Reading a nanobody interface on a bacterial glutaredoxin domain

A tryptophan sits on a strand of this target, a glutaredoxin domain-containing protein from Rhizobiaceae. Around it lie lysine and glutamate side chains, an acidic loop, the start of the chain and a helix carrying phenylalanine, serine and threonine. Every structure and every effect on binding described here is computed, not measured.

The target sequence: MGWKIVSRPDCKWCTRAKAHLAVRGIDFEEEHLDTLEAQLAFKESTGHDTFPQIWDGDQHVGGFSQLRIHLA

The starting nanobody: QVQLVESGGGLVQAGGSLRLSCAASGRTSSILAMGWFRQAQGKEREFVATIVLRSGTTYYTNSVKGRFTISRDDATNTVYLQMNSLKPEDTAIYYCAADTRYTPRGYKKTEAMDYWGQGTQVTVSS

Predicted structure:
């Protein structure tokens, strides 16, 4: 079970999170939510309304700030 | 880690009913959705039904709509599949599955599920 990022369009923090994993050689899968409908469904399913949202295996890390702490 | 344990399978005559149960344990607060997949002999594992735990939204494969009902008991972290009007083509191993990392269209795909139970056999005789 690897890394996963849930992202949206026009999201600088999503870009930064992906870059942060990439420079460490960490492979990840991405769920890119490109419609407001998909983003609303995500919020209703998970309770999160900001992007990115990041998982390390089955551990929910959170967004970019939490990722930096997690990888520190 | 999440552990899933199915129960309730068995042999039943066509037209009969069974109720499957799936009890989740371990890091159950991480579970976003739970559901049922089935695998008939010689076939790929296929989607049957899923429930999103936060919203209660349900999804069903077309062949079971109106006959099967997925439900949950939040107090016991248990999901049920009530199977009515069973047909011989419902014969399969039924697997409980859990999604802990959001996958939007993954409710129908085995690769989107992060945890699996051991399976329970359902056999429907004509």
């Amino acid at each position: 079970m690897g890394w996963k990022i849930v992202s949206r369009p026009d999201c600088k923090w999503c870009t930064r999170a992906k870059a942060h994993l990439a420079v460490r050689g960490i492979d990840f899968e991405e769920e890119h939510l490109d419609t407001l409908e998909a983003q609303l469904a995500f919020k209703e399913s998970t309770g999160h309304d900001t992007f990115p949202q990041i998982w390390d295996g089955d551990q929910h890390v959170g967004g970019f700030s939490q990722l930096r702490i997690h990888l520190a | 880690q999440v552990q899933l344990v199915e129960s309730g399978g068995g042999l039943v005559q066509a037209g009969g009913s069974l109720r499957l149960s799936c009890a989740a344990s371990g890091r159950t607060s991480s579970i976003l959705a739970m559901g049922w997949f089935r695998q008939a002999q010689g076939k790929e594992r296929e989607f049957v039904a899923t429930i999103v735990l936060r919203s209660g939204t349900t999804y069903y494969t077309n062949s079971v709509k109106g006959r099967f009902t997925i439900s949950r008991d939040d107090a016991t972290n248990t999901v049920y599949l009530q199977m009515n009007s069973l047909k011989p083509e419902d014969t399969a191993i039924y697997y409980c599955a859990a999604d802990t990392r959001y996958t939007p269209r993954g409710y129908k795909k085995t690769e989107a599920m992060d945890y699996w139970g051991q399976g329970t056999q359902v056999t429907v005789s004509s």

Numbering runs sequentially along each chain, without an antibody scheme. The binder's third binding loop, CDR3, lies along the target's strands, CDR2 meets the helix, and CDR1 touches both the helix and the acidic loop. Each variant is built on the running best and compared with it.

What happens with T100R, R101S and T103D in CDR3? The variant falls far behind in the prediction, with no reliable pose. Previously, Thr100 hydrogen-bonds through its backbone to target Trp55, Arg101 forms a salt bridge with target Glu29, and Thr103 hydrogen-bonds to target Lys4. Serine cannot replace that bridge, a plausible cost, though the swaps cannot be separated.

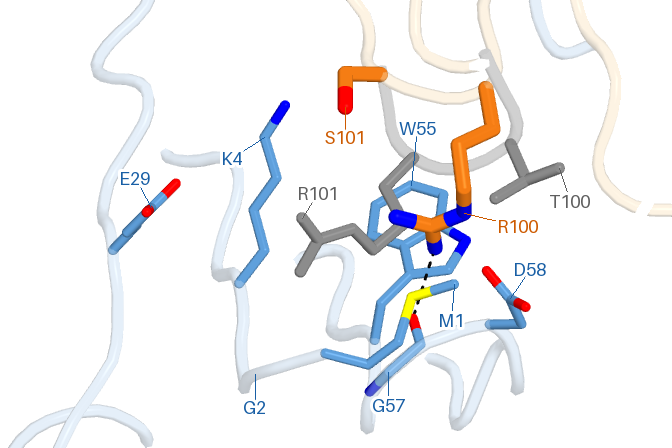
R101S and T100R near target Lys4, Glu29 and Trp55, with old side chains gray, new ones orange and target residues blue. Each close-up shows one of several predicted models, with close polar atoms joined by dashes; the text follows the consensus of the predictions, so the two can differ.

How do L32Q, R101D and Y115F fare? They underperform heavily in silico, and the binder finds no dependable position. Leu32 loses its greasy character beside target Thr46, and Tyr115, a hydrogen-bond partner of target Asp58, loses its hydroxyl. Aspartate at 101 would also bring negative charge toward target Glu29.

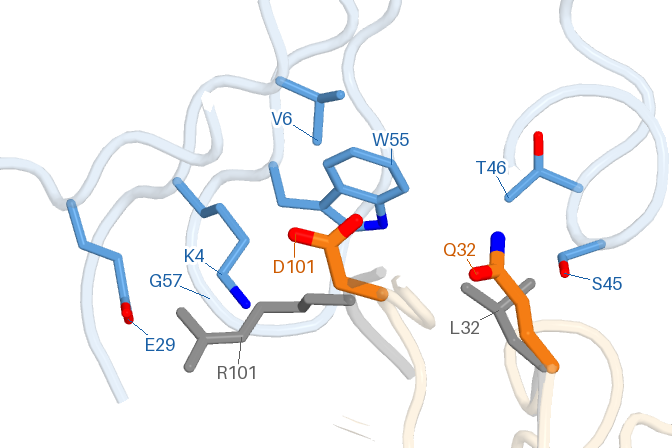
R101D and L32Q, overlaid on the earlier pose, near target Glu29, Thr46 and Trp55.

What about Y102I, T103H and D114L? The calculation strongly disfavors them and leaves the pose uncertain. Tyr102 normally rests against target Phe42, Ser45 and Thr46, a surface that isoleucine probably covers less well. The other swaps alter Thr103's link to target Lys4 and Asp114's contact with target Met1.

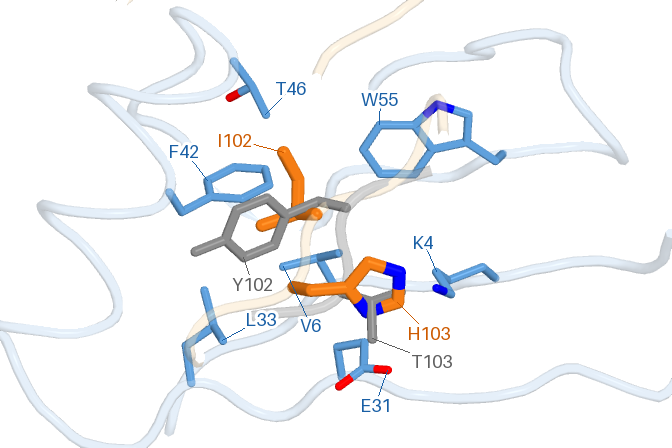
Y102I and T103H, overlaid on the earlier pose, near target Lys4, Phe42 and Thr46.

What does D114E do alone? It comes out ahead in the prediction and becomes the running best. Glutamate keeps the charge, adds a methylene and still lies against target Met1, while binder Arg101 gains contact with target Asp58. The loop may settle differently, but the contacts offer no firm explanation.

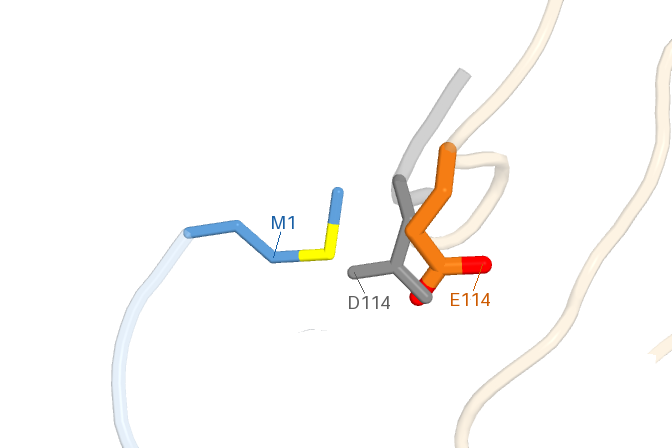
D114E beside target Met1.

Where do R54Y, S55R and Y102P lead? The variant underperforms by a wide margin in silico, without a convincing pose. In CDR2, Arg54 had lain along target Ser45, Thr46 and Gly47, and Ser55 against target Glu44. Proline at 102 removes both the aromatic ring and the backbone NH, possibly disrupting that residue's backbone hydrogen bond to target Lys4.

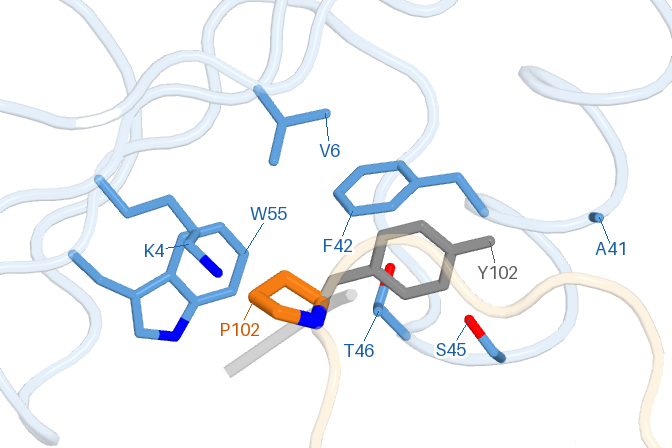
Y102P near target Lys4, Phe42, Ser45 and Thr46.

How does CDR3 respond to T100L, R101K and R105G? The trio lands far behind in the prediction, with no trustworthy placement. Arg105 has no lasting target contact to lose, so suspicion falls more on Thr100 and Arg101, which both meet target Trp55.

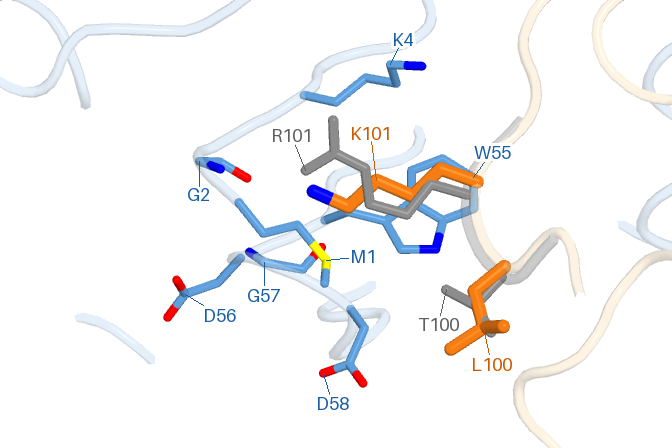
R101K and T100L, overlaid on the earlier pose, near target Met1, Trp55 and Asp58.

And R101K by itself? It is strongly disfavored by the calculation, which settles on no clear pose. Arg101 lies against target Met1, Lys4, Trp55 and Asp58, hydrogen-bonds to the backbone of target Gly2 and pairs with target Glu29. Lysine keeps the charge, so charge alone seems insufficient. Arginine's flat guanidinium group, able to donate hydrogen bonds in several directions, probably suits this spot.

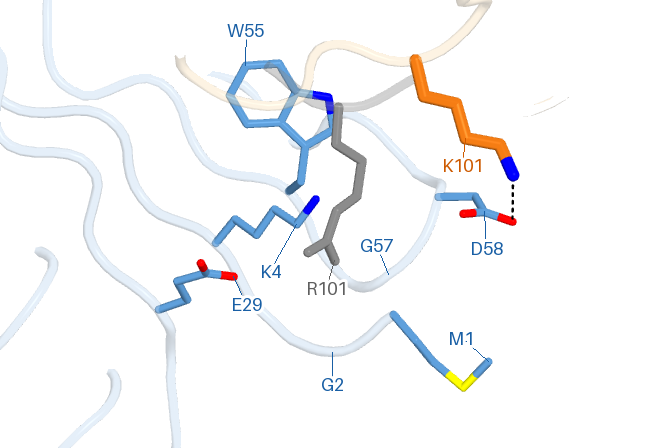
R101K near target Gly2, Glu29 and Trp55.

What comes of R27T, R54H and E114I? Together they outperform the running best in silico and replace it. Thr27 gives up arginine's salt bridge to target Asp58 and its contact with Gln59. His54 keeps target Thr46 and Gly47 but leaves Ser45, and Ile114 stays against target Met1. A compact ring may suit the helix end, or a hydrophobic side chain the methionine, but neither swap is isolated.

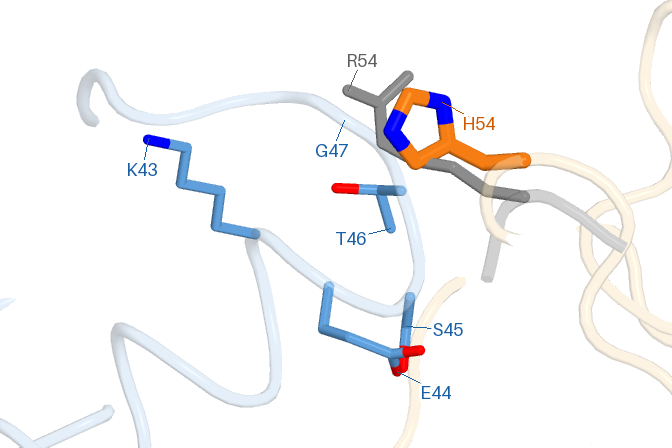
R54H near target Ser45, Thr46 and Gly47.

How about R101S, Y102G and P104L? The prediction puts them far behind, and the pose is unresolved. Serine and glycine strip away the large side chains facing target Trp55 and Phe42. Replacing Pro104, which rests on target Glu31, may also loosen the loop.

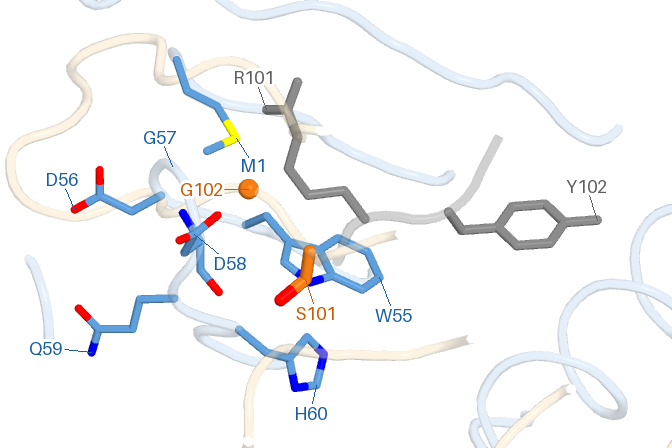
R101S and Y102G, overlaid on the earlier pose, near target Met1, Trp55 and Asp58.

What do V52L and Y59R do in CDR2? They underperform sharply in silico, yielding no credible pose. Val52 sits against target Ser45, where the longer leucine may not fit. Binder Tyr59 has no persistent target contact, so any effect from it would presumably be indirect.

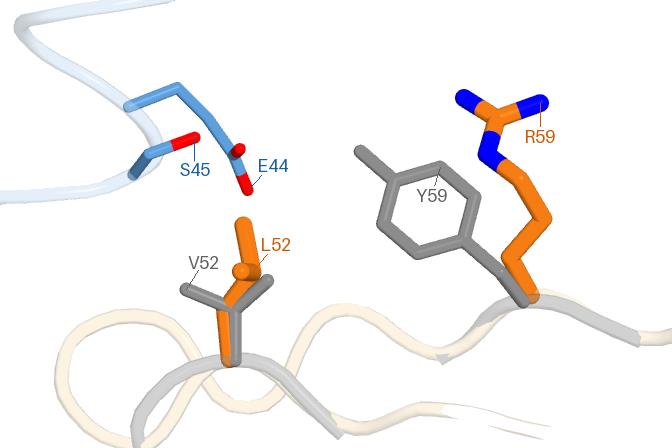
V52L and Y59R, overlaid on the earlier pose, near target Glu44 and Ser45.

What follows from T27R and A33S in CDR1? The pair is favored by the calculation and is carried forward. Neither old residue holds a steady target contact, nor does the new Ser33, and the restored Arg27 only grazes target Asp58 and Gln59. Positive charge near that aspartate may help, but these contacts do little to explain the gain.

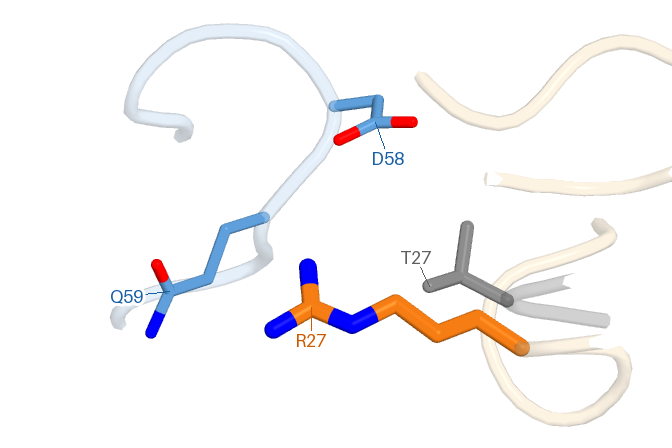
T27R near target Asp58 and Gln59.

How do R101I and Y115K compare? They come out far behind in the prediction, with no secure pose. Isoleucine cannot reproduce Arg101's salt bridge to target Glu29 or its hydrogen bonds to the backbones of target Gly2 and Gly57. Tyr115's hydrogen bond to target Asp58 is also at stake, though the earlier result for R101K makes 101 the likelier cause.

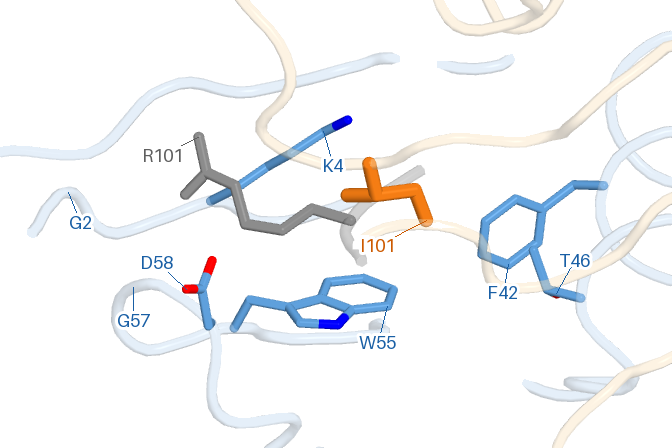
R101I near target Gly2, Trp55 and Gly57.

What is the effect of L32T alone? The calculation disfavors it heavily and cannot place the binder with confidence. Leu32 leans on target Thr46, and the shorter, more polar threonine may fail to fill that space. The leucine could also support the shape of the binder's own loops.

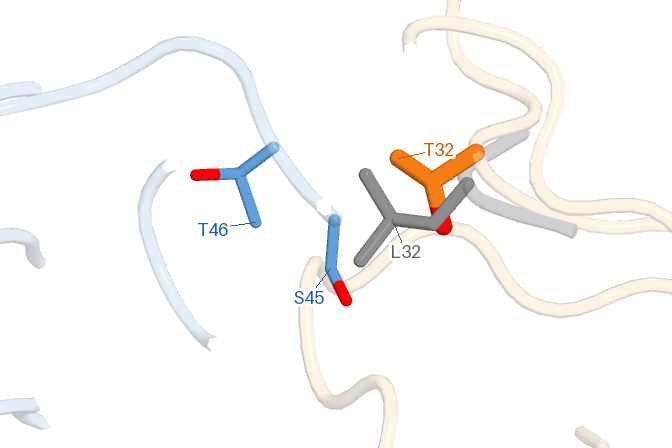
L32T, overlaid on the earlier pose, near target Ser45 and Thr46.

What happens with R105G, I114D and Y115K? This variant outperforms in silico and takes over as the running best. Lys115 replaces tyrosine's hydrogen bond to target Asp58 with a salt bridge and close packing. Asp114 keeps the contact with target Met1, despite bringing a like charge near Asp58, and binder Arg101 stops packing against that aspartate. Position 105 has no steady target contact before or after. The new charge pair is a plausible benefit, though credit belongs to the whole set.

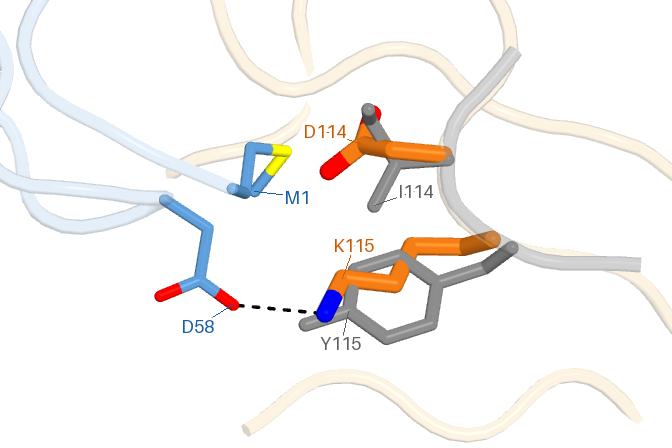
I114D and Y115K near target Met1 and Asp58.

Where do H54Q, T103F and P104A end up? They finish far behind in the prediction, although a pose is retained. Gln54 trades target Glu44 for Ser45, and Ala104 makes a backbone hydrogen bond to target Glu31 where proline had packed. Phe103 loses threonine's hydrogen bond to target Lys4 and merely brushes Lys4, Glu29 and Glu31. Binder Arg101 also loses its hydrogen bond to target Gly57. A nonpolar ring probably suits this charged patch poorly, but the causes are mixed.

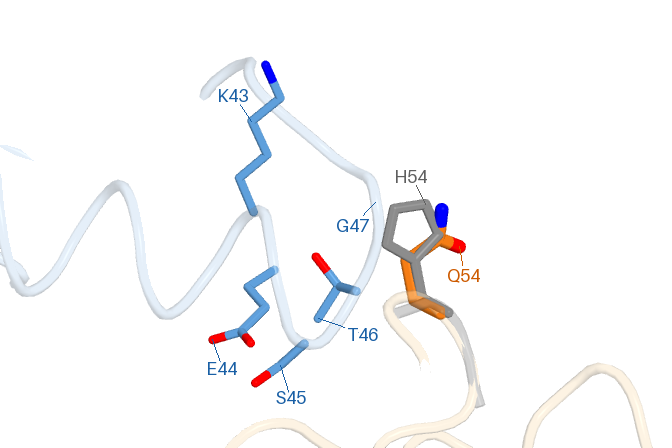
H54Q near target Glu44, Ser45, Thr46 and Gly47.

What about S55Y, R101M and Y102A? The set is strongly disfavored by the calculation, and its pose is doubtful. Methionine offers length without arginine's polar bonds, while alanine cannot span target Val6, Phe42, Ser45 and Thr46 as Tyr102 does. Binder Ser55 had only skimmed target Glu44.

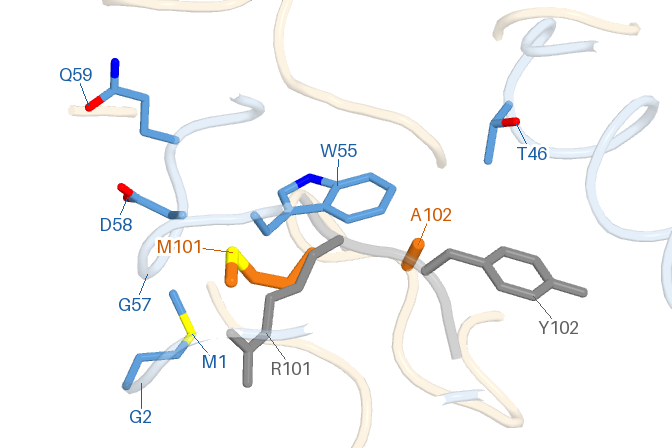
Y102A and R101M, overlaid on the earlier pose, near target Thr46, Trp55 and Gly57.

How do S55Y, P104L and K115R perform? They underperform greatly in silico, without a reliable pose. Tyrosine adds bulk near target Glu44, and leucine removes the rigid proline beside target Glu31. Arginine could in principle still pair with target Asp58, so the old contacts point to no single cause.

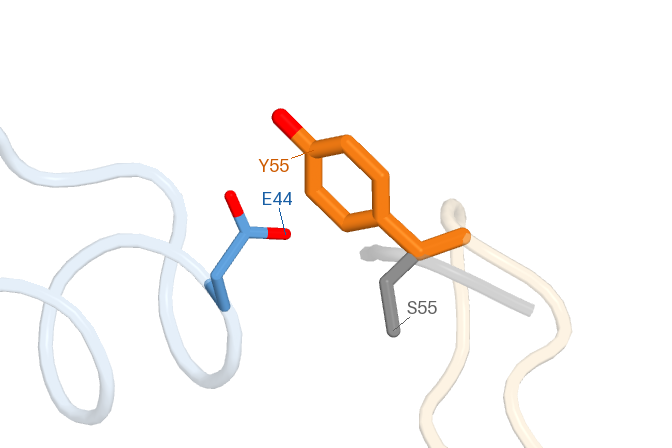
S55Y, overlaid on the earlier pose, beside target Glu44.

What do Y102N and D114E give together? The pair trails far behind in the prediction, with the binder's position unsettled. Glutamate beside target Met1 was favored earlier, albeit with different neighbors. That suggests the trouble is asparagine, which is too small and polar to mimic tyrosine against target Val6 and Phe42.

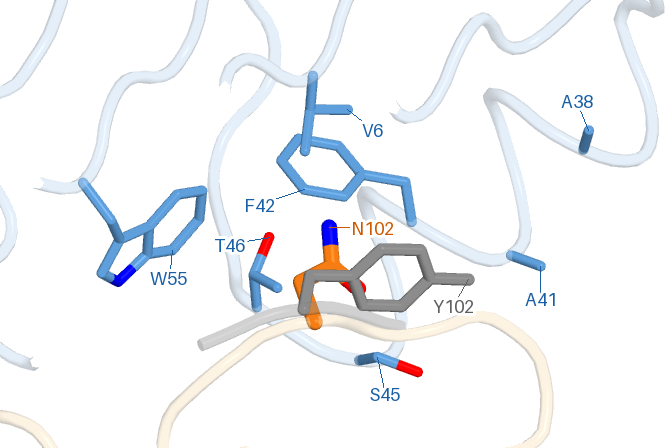
Y102N, overlaid on the earlier pose, near target Val6, Phe42 and Thr46.

And how do L32R, R101H and D114N fare? The calculation disfavors them by a large margin and gives no dependable pose. Asn114 would remove a like charge near target Asp58. However, Arg32 brings charge to the leucine's place by target Thr46, and His101 probably lacks the reach and steady positive charge to pair with target Glu29.

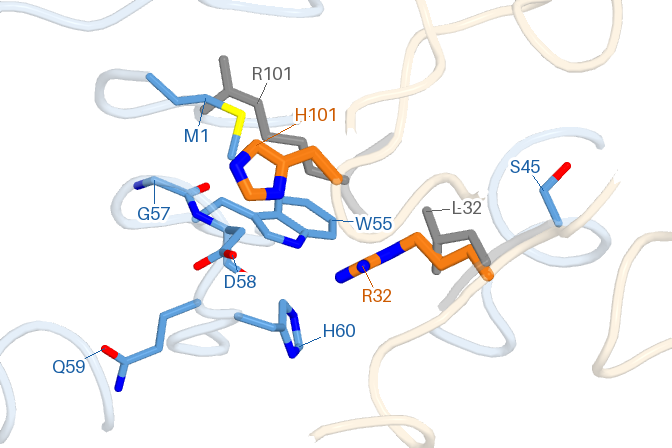
R101H and L32R, overlaid on the earlier pose, near target Ser45, Trp55 and Asp58.

The overall best is the variant that introduced R105G, I114D and Y115K. It comes out far ahead of the start in the prediction, with a confidently modelled interface. Positions 27 and 114 have returned to their original residues, leaving A33S, R54H, R105G and Y115K as the net swaps.

Its sequence: QVQLVESGGGLVQAGGSLRLSCAASGRTSSILSMGWFRQAQGKEREFVATIVLHSGTTYYTNSVKGRFTISRDDATNTVYLQMNSLKPEDTAIYYCAADTRYTPGGYKKTEAMDKWGQGTQVTVSS

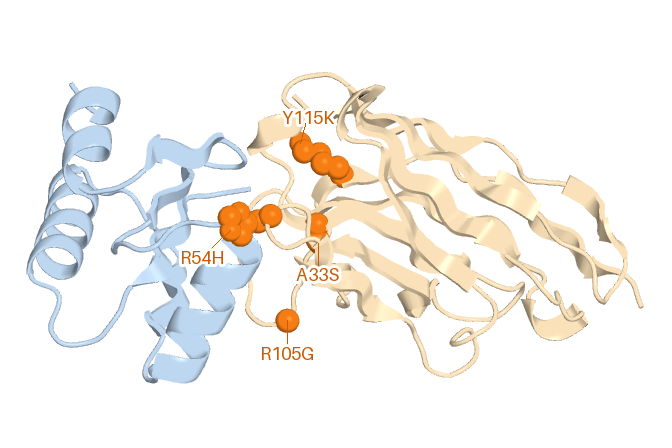
The whole final complex, with the target pale blue, the binder pale orange and side chains that differ from the start as orange spheres.

What the predictions favor on this target is a preserved CDR3 core. Binder position 101 needs arginine, lying against target Met1 and Trp55 while bonding to Glu29 and the backbones of Gly2 and Gly57. Tyr102 supplies a broad ring for target Val6, Phe42, Ser45 and Thr46. Around them, Thr100 bonds through its backbone to target Trp55, the small polar Thr103 bonds to target Lys4, and Pro104 rests on target Glu31. The evidence for these four neighbors of Arg101 comes only from combined swaps.

At the helix, the favored design keeps hydrophobic Leu32 and Val52, with histidine at 54. Near target Asp58 it carries positive charges, Arg27 and Lys115, both forming salt bridges in the final model. Position 114 is more permissive, with aspartate, glutamate and isoleucine all meeting target Met1 in favored variants. The predictions argue most directly against replacing Arg101, even with lysine, or shrinking Leu32 to threonine, and more tentatively against removing Tyr102's ring or adding bulk at binder positions 52, 55, 103 and 104.